Side-chain changes in a nanobody modelled against YbbL

An arginine projecting from a helix, near a patch of leucine, proline and phenylalanine, marks this site on YbbL, a putative ABC transporter ATP-binding protein from Crateriforma. All structures and effects of sequence changes were predicted by computer, not measured.

Target sequence: MTELIARKLRHVAPDTNRVLLDDLEIQVSGSDRIGLAGPSGSGKSTLLRSLAFLECRTTGSIDLDGTRIQQGDVPRYRRDVAYLAQRPGFVAGTVEDNLRLPFQFHATSQDHSANPEFDRSAAVDRLKAFGRSDAFLDQDVATLSGGERQIASLIRSMLINPRILLLDEPTSALDADATAVVENVMQDWLQASGDRAWVWISHDANQLNRIANRTWTMNEGKLR

Starting nanobody: QVQLQESGGGLVQPGGSLRLSCAASGSILAFDELGWYRQPPGKQREWVATIDIYGGTGYADSVKGRFAISRDNAKNTVYLQMNDLKPEDTAVYYCNAEGSWGSSWGQGTQVTVSS

Predicted structure:
């Protein structure tokens, strides 16, 4: 039932006047495993940020499940459509402090009673799936490796139970064994519900072949 | 929740300068994009400038070359340096933070450019 449709997405870089998104039309449906390829600077990250309303200069429209998303809808929309940056941001504190962060914001002011609460046992279950003990929750984020940051950020996004994950090179700092674990966990996550999908940026063609059932190639602001 | 508070507004003559500050009650690293918007008298709020977590900036055409956005992650503060101010820059200026987990807006600071 999940269907995200973006129409006429256009983004012009304000400093260079370069067109990074050139009136794109895209559709993401439940069970889609979309691999997004293309050269650096072709607009891949800009597309993902635009789909999450994290790129204010992008014009166009986004419908989720037939509903046009307006600015007032965006906090709730982001609970369903989650963006994961290549180098995710962390606040000072422990891993657990950062996993709790999404639950400290309201989806809307009108929908205060529907806000989910952080579930520590769900966090521990996610950690175990990634081969991590619950001791990881107590670790200071300042001591995490780049790969550990990527895993923590992925768990953080999964805990809000999104339907669509927009993943910007989510395993780039991981070795091959850890990458395989992440790929397996993500495939299990997607297979658990026909409403789940991803758009996954990778520069590794072999990874894209393993994780995608559809491929988009970005070139000069256009998708193929 | 992270609260944003603007300061530095005021009355200035055309051609003058002001520096706006936006202090956050928590880490601005919790957000993917920080920015300034303004609402001129009797008009809708409009975008002025943004800065992302990597330091990439963008500006509205009407302010490009005259305004500069910056951020200080250690102080959890965002700045807007406004130079060569014009009467059409008169507005309430709002600080905004946007992230995957939510958004925050400041209360606004008045900037008036008048001879």
């Amino acid at each position: 039932m999940t269907e995200l449709i973006a129409r006429k997405l256009r983004h012009v870089a304000p400093d260079t006047n370069r067109v990074l998104l050139d009136d794109l039309e895209i559709q993401v449906s439940g069970s889609d495993r979309i691999g997004l390829a293309g050269p650096s600077g072709s607009g891949k990250s800009t597309l993902l940020r635009s789909l999450a309303f994290l790129e204010c200069r992008t014009t166009g429209s986004i419908d989720l499940d037939g509903t046009r998303i307006q600015q007032g809808d965006v906090p709730r929309y982001r609970r369903d459509v989650a963006y994961l940056a290549q180098r995710p941001g962390f606040v000072a504190g422990t891993v657990e402090d950062n996993l709790r962060l999404p639950f400290q914001f309201h989806a809307t002011s009108q929908d205060h009673s529907a806000n989910p609460e952080f579930d520590r046992s769900a966090a521990v279950d996610r950690l175990k799936a990634f081969g991590r003990s619950d001791a990881f929750l107590d670790q200071d984020v300042a001591t995490l490796s780049g790969g550990e940051r990527q895993i923590a950020s992925l768990i953080r996004s999964m805990l809000i139970n999104p339907r669509i994950l927009l993943l910007d090179e989510p395993t780039s700092a991981l070795d091959a064994d850890a990458t395989a674990v992440v790929e397996n966990v993500m495939q299990d996550w997607l297979q658990a519900s026909g409403d789940r999908a991803w758009v996954w940026i990778s520069h590794d063609a072999n990874q894209l072949n393993r994780i995608a059932n559809r491929t988009w190639t970005m070139n000069e602001g256009k998708l193929r | 929740q992270v609260q944003l508070q603007e300061s530095g507004g005021g009355l200035v003559q055309p051609g003058g300068s002001l520096r706006l500050s936006c202090a956050a009650s928590g880490s601005i690293l919790a957000f993917d994009e920080l920015g300034w918007y303004r609402q001129p008298p009797g008009k809708q709020r409009e975008w002025v400038a943004t800065i992302d977590i990597y330091g990439g900036t963008g500006y509205a055409d009407s302010v490009k070359g005259r305004f500069a956005i910056s951020r200080d992650n250690a102080k959890n503060t965002v700045y807007l340096q406004m130079n060569d101010l014009k009467p059409e820059d008169t507005a309430v200026y709002y600080c905004n933070a946007e992230g995957s987990w939510g958004s925050s807006w400041g209360q606004g600071t008045q900037v008036t450019v008048s001879s």

Numbering runs sequentially along each chain, without an antibody scheme. Each variant was built on the best design so far and compared with it.

The first variant, Ser100Glu+Trp101Gln, altered the binder's CDR3, where the serine grazed target Leu54, Arg78 and Tyr83 and the tryptophan lay against target Leu101, Pro102, Phe105, Arg156 and Ile160. With these changes, predicted binding weakened sharply. No reliable pose emerged, perhaps because glutamine could not replace an aromatic ring in a largely hydrophobic pocket, although the added charge may also have mattered.

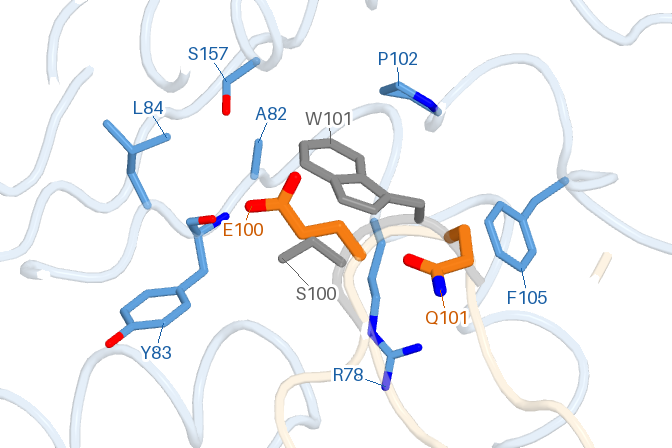
Ser100Glu+Trp101Gln overlaid on the earlier pose near target Arg78, Tyr83 and Phe105, with old side chains gray, new ones orange and target residues blue. Here and below, any dashes link polar atoms that lie close in one sampled model; the text counts only contacts that most of the models share.

Tyr54Asp+Gly99Val replaced a CDR2 tyrosine resting on target Arg87 and a CDR3 glycine whose backbone hydrogen-bonded to target Arg78. The predicted hold was tighter, and both changes were carried forward. The aspartate formed a salt bridge with Arg87, the valine brushed target Leu54 and Arg78, and binder Ser100 settled against target Tyr83. Charge pairing may have outweighed the lost contacts, including that of binder Phe31 with target Phe105, but neither change was tested alone.

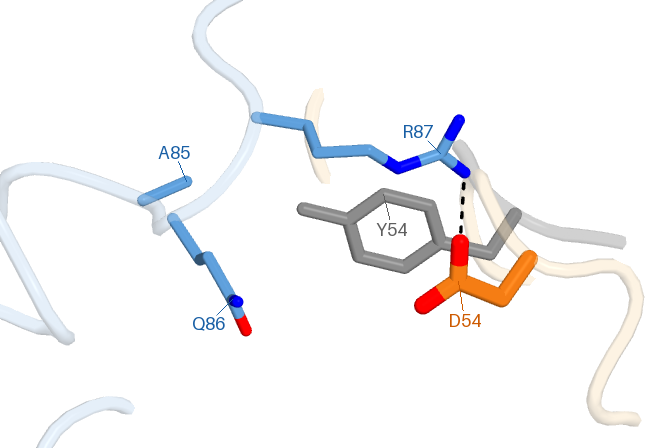
Tyr54Asp beside target Ala85, Gln86 and Arg87.

Val99Ile enlarged the valine that brushed target Leu54 and Arg78. In this event, affinity was expected to decrease. The backbone hydrogen bond to Arg78 returned, as did the contact of binder Phe31 with target Phe105, so the contacts did not explain the decline.

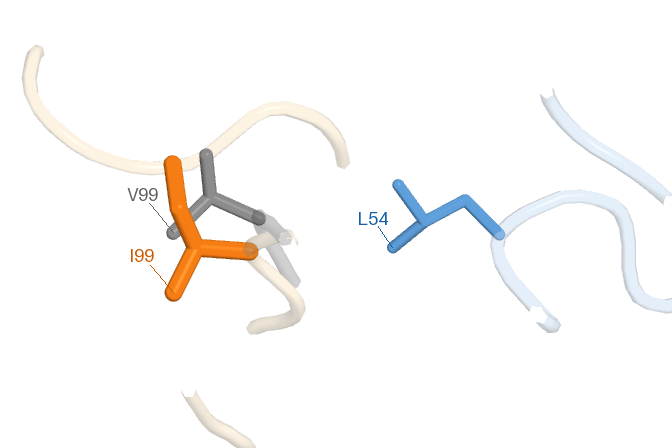
Val99Ile beside target Leu54.

Asp54Asn+Thr57Leu changed the CDR2 aspartate paired with target Arg87 and a threonine skimming target Pro14 and Asp15. Introducing them decreased predicted affinity. The asparagine scarcely reached Arg87 and the leucine found no stable partner, making the lost charge pair a plausible cause.

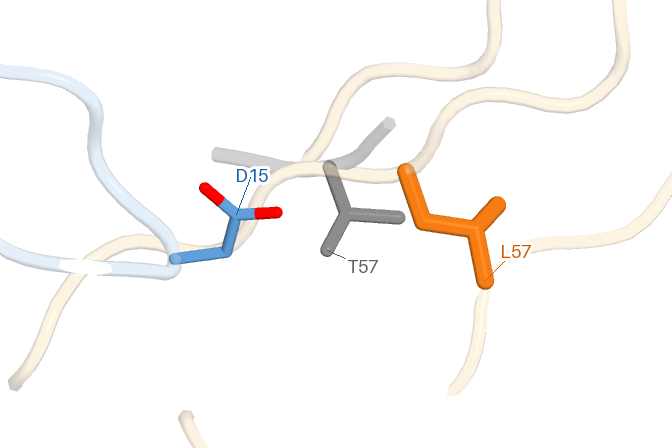
Thr57Leu beside target Asp15.

Thr57Asn+Glu98Thr altered the same threonine and the CDR3 glutamate that formed a salt bridge with target Arg78. With this pair, modelled binding weakened greatly. The binder could not be placed reliably. Threonine is short and neutral, so loss of the bridge was a likely contributor.

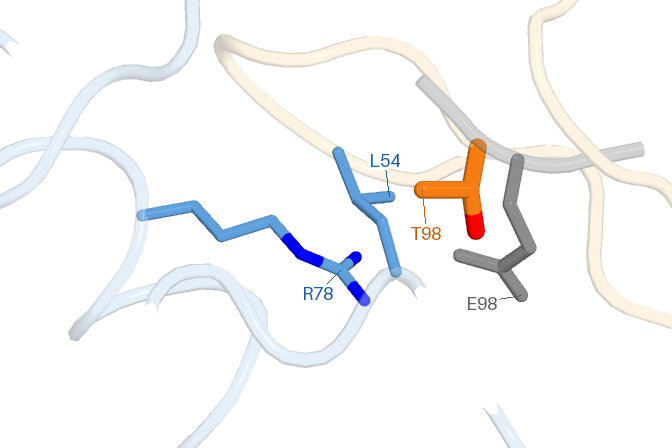
Glu98Thr beside target Leu54 and Arg78.

Asp32Trp+Gly102Leu replaced a CDR1 aspartate lying against target Tyr83 and a CDR3 glycine in light contact with target Arg78 and Phe105. The computed hold was far looser. There was no dependable pose to inspect, but either bulky replacement may have crowded the interface.

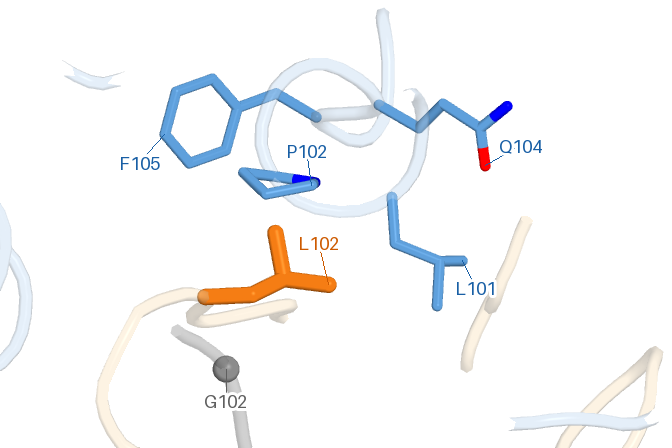
Gly102Leu near target Leu101, Pro102, Gln104 and Phe105.

Leu29Phe+Ser100Val involved a CDR1 leucine grazing target Gly89 and Phe90, and the serine that rested on target Tyr83 and hydrogen-bonded to its backbone. For this variant, affinity was expected to fall steeply. Its placement was uncertain. Valine lacks a hydroxyl and branches near the main chain, which may have suited this spot poorly, though the phenylalanine could share responsibility.

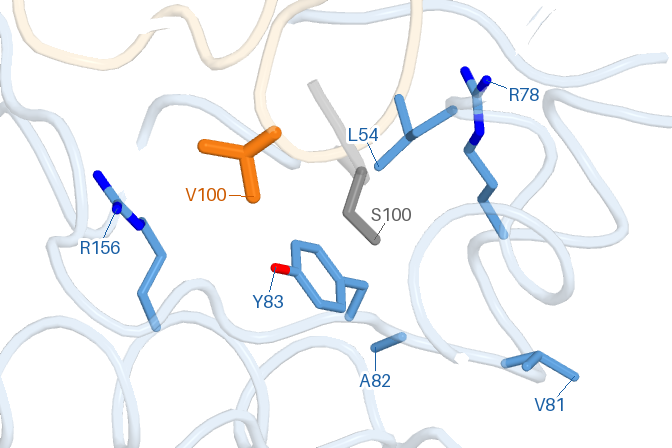
Ser100Val overlaid on the earlier pose near target Val81, Ala82 and Tyr83.

Ala30Arg+Ile53Pro changed a CDR1 alanine at the fringe of target Gly89, Phe90 and Val91, and a CDR2 isoleucine just reaching target Arg87. Introducing them greatly decreased predicted affinity. No convincing complex formed. The new arginine might have been repelled by Arg87, or proline might have distorted CDR2.

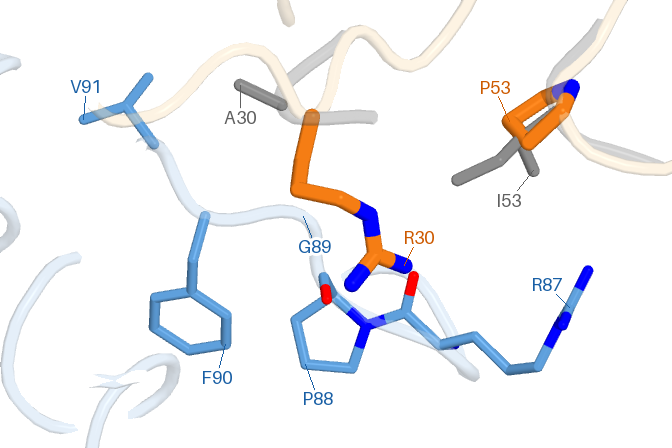
Ala30Arg+Ile53Pro overlaid on the earlier pose along target Arg87 to Val91.

Val99Asp+Ser100Pro replaced the valine near target Leu54 and Arg78 and the serine bonded to target Tyr83. With these changes, predicted binding weakened severely. The pose was unresolved. Proline removes the hydroxyl and restricts the backbone, while aspartate is costly to shield from water, so either could have unsettled CDR3.

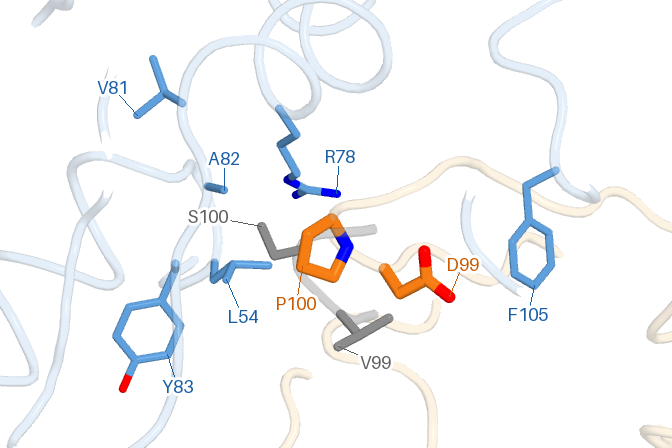
Val99Asp+Ser100Pro near target Leu54, Arg78 and Tyr83.

Asp54Asn+Val99Gly neutralized the partner of target Arg87 and restored glycine where valine skimmed target Leu54 and Arg78. The modelled hold was looser. The binder shifted and regained its backbone hydrogen bond to Arg78, while the asparagine made no lasting contact. This again suggested value in the aspartate, the valine or both.

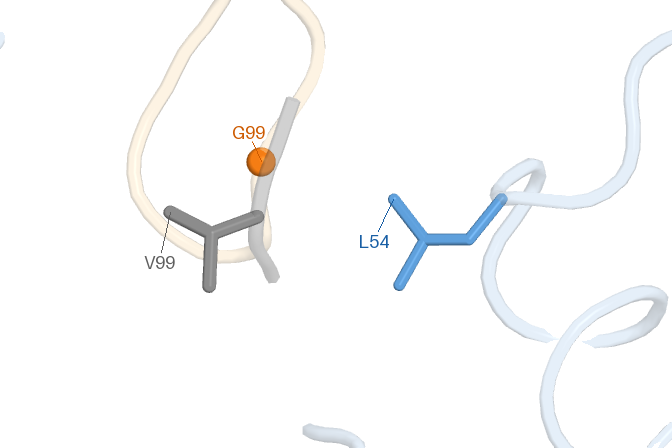
Val99Gly beside target Leu54.

Thr50Lys+Ser100Ala altered a CDR2 threonine lightly touching target Cys56 and the serine bonded to target Tyr83. In this case, affinity was expected to drop greatly. In a shifted pose, the lysine met Cys56 and hydrogen-bonded to target Gln71, while binder framework residue Trp47 left target Cys56 and Arg57. The alanine still lay against Tyr83 but lacked the hydrogen bond. That loss or the displacement probably outweighed the new contacts.

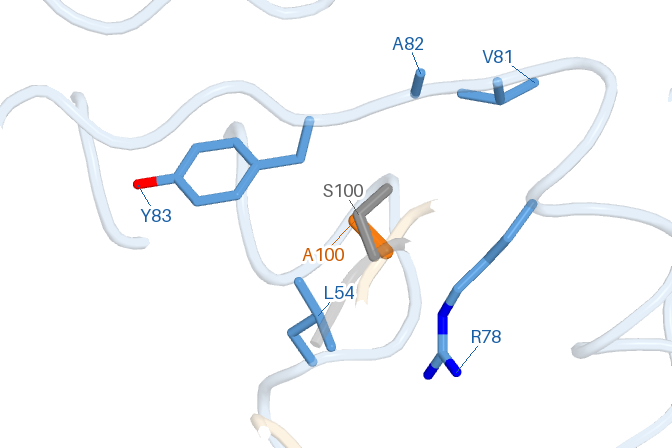
Ser100Ala near target Val81, Ala82 and Tyr83.

Ala30Ile changed only the CDR1 alanine that scarcely reached target Gly89, Phe90 and Val91. Introducing it increased predicted affinity, and it was kept. Isoleucine fitted against all three residues, and binder Phe31 regained target Phe105. The larger aliphatic side chain apparently filled space that alanine had left open along this nonpolar loop.

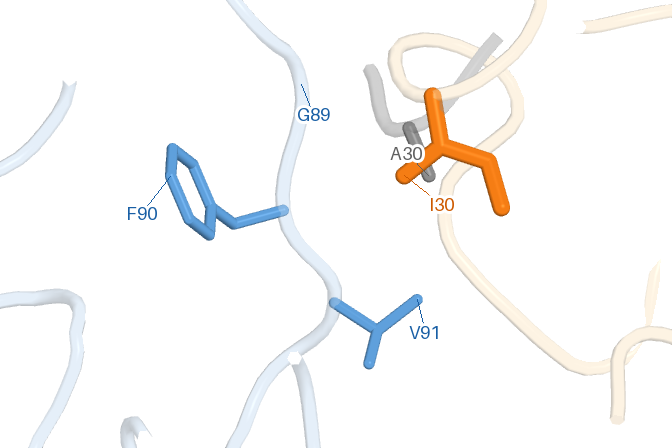
Ala30Ile beside target Gly89, Phe90 and Val91.

Glu98Lys+Gly102Phe reversed the charge paired with target Arg78 and added a ring to the glycine bordering target Arg78 and Phe105. With both, computed binding weakened sharply. The new ring met Phe105, but binder Phe31 lost that contact, and the lysine only grazed target Leu54. Exchanging a salt bridge for a like charge was a likely cost.

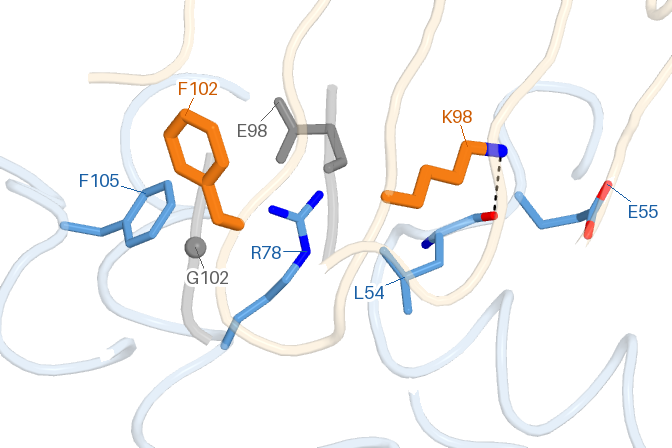
Glu98Lys+Gly102Phe near target Leu54, Glu55, Arg78 and Phe105.

Glu98Asp+Gly102Asp shortened the same partner of target Arg78 and put an acid in place of the glycine near target Phe105. The predicted hold was much looser. The salt bridge survived, while binder Asp102 lay against Phe105 and binder Phe31 again lost it. Charge pairing alone thus seemed insufficient, and glutamate's reach, glycine's small size or both may have mattered.

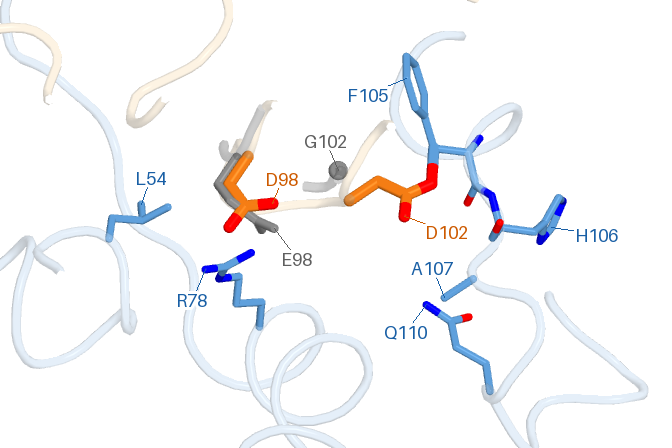
Glu98Asp+Gly102Asp near target Arg78, Phe105 and His106.

Gly58Tyr+Trp101Phe changed a CDR2 glycine grazing target Arg57 and the tryptophan in the pocket around target Phe105. Here, affinity was expected to increase, and the variant became the best design so far. The tyrosine lay against target Pro14 and Arg57, the phenylalanine kept the pocket contacts except target Ile160, and binder Glu33 gained target Leu54. Aromatic rings pack well against proline and arginine, a possible source of the gain, although the two changes were not separated.

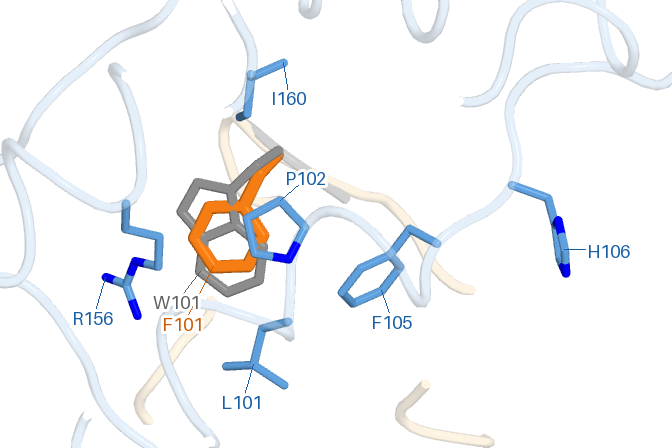
Trp101Phe among target Leu101, Pro102, Phe105, Arg156 and Ile160.

Ile30Tyr+Tyr58Arg replaced the isoleucine contacting target Gly89, Phe90, Val91 and Leu101 and the tyrosine on target Pro14 and Arg57. Introducing them greatly decreased modelled affinity. The pose moved, and binder Tyr30 retained only Phe90 and Val91. The new arginine hydrogen-bonded to target Gln71 and the backbone of target Glu55, Cys56 and Thr58, but these polar contacts apparently did not repay the lost packing.

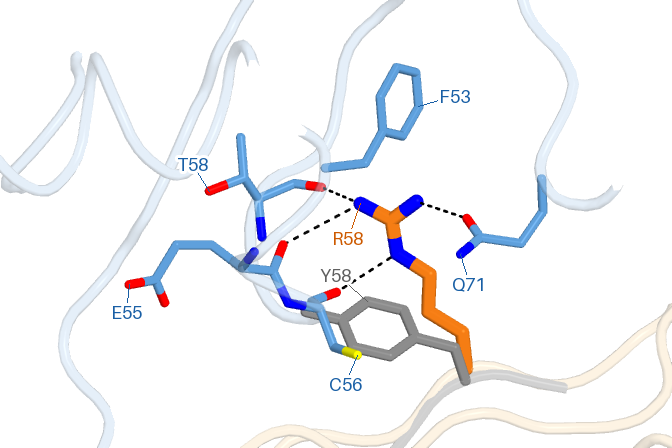
Tyr58Arg near target Glu55, Cys56, Thr58 and Gln71, with the earlier binder overlaid on the new pose.

The best design overall carried Ala30Ile+Tyr54Asp+Gly58Tyr+Gly99Val+Trp101Phe. It had a confidently modelled interface and was predicted to bind far better than the starting nanobody.

Final sequence: QVQLQESGGGLVQPGGSLRLSCAASGSILIFDELGWYRQPPGKQREWVATIDIDGGTYYADSVKGRFAISRDNAKNTVYLQMNDLKPEDTAVYYCNAEVSFGSSWGQGTQVTVSS

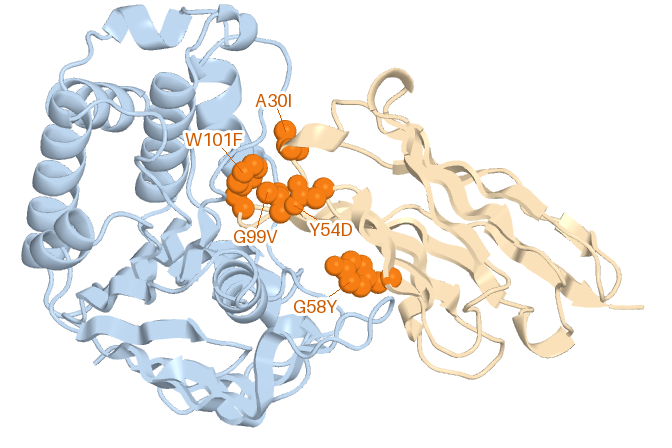
The final complex, with the target pale blue, the binder pale orange and side chains differing from the start as orange spheres.

The predictions favored a binder whose CDR3 offered Glu98 to target Arg78, a serine at 100 to the backbone of target Tyr83, and an aromatic ring at 101 to target Leu101, Pro102, Phe105 and Arg156. Around this core, they favored aliphatic Ile30 against the target loop from Gly89 to Val91 and, in combination with binder Phe101, a tyrosine at 58 against target Pro14 and Arg57. Binder Asp54 and Val99 were preferred as a pair, although the salt bridge to target Arg87 was not among the final model's contacts.

Isoleucine at binder position 99 was disfavored on its own. On the evidence of paired changes, the predictions also argued against replacing binder Glu98, Ser100 or Gly102, making position 101 polar, or placing arginine or tyrosine at 30. Long basic residues at binder positions 50 and 58 gained hydrogen bonds, but came with shifted poses and much weaker predicted binding.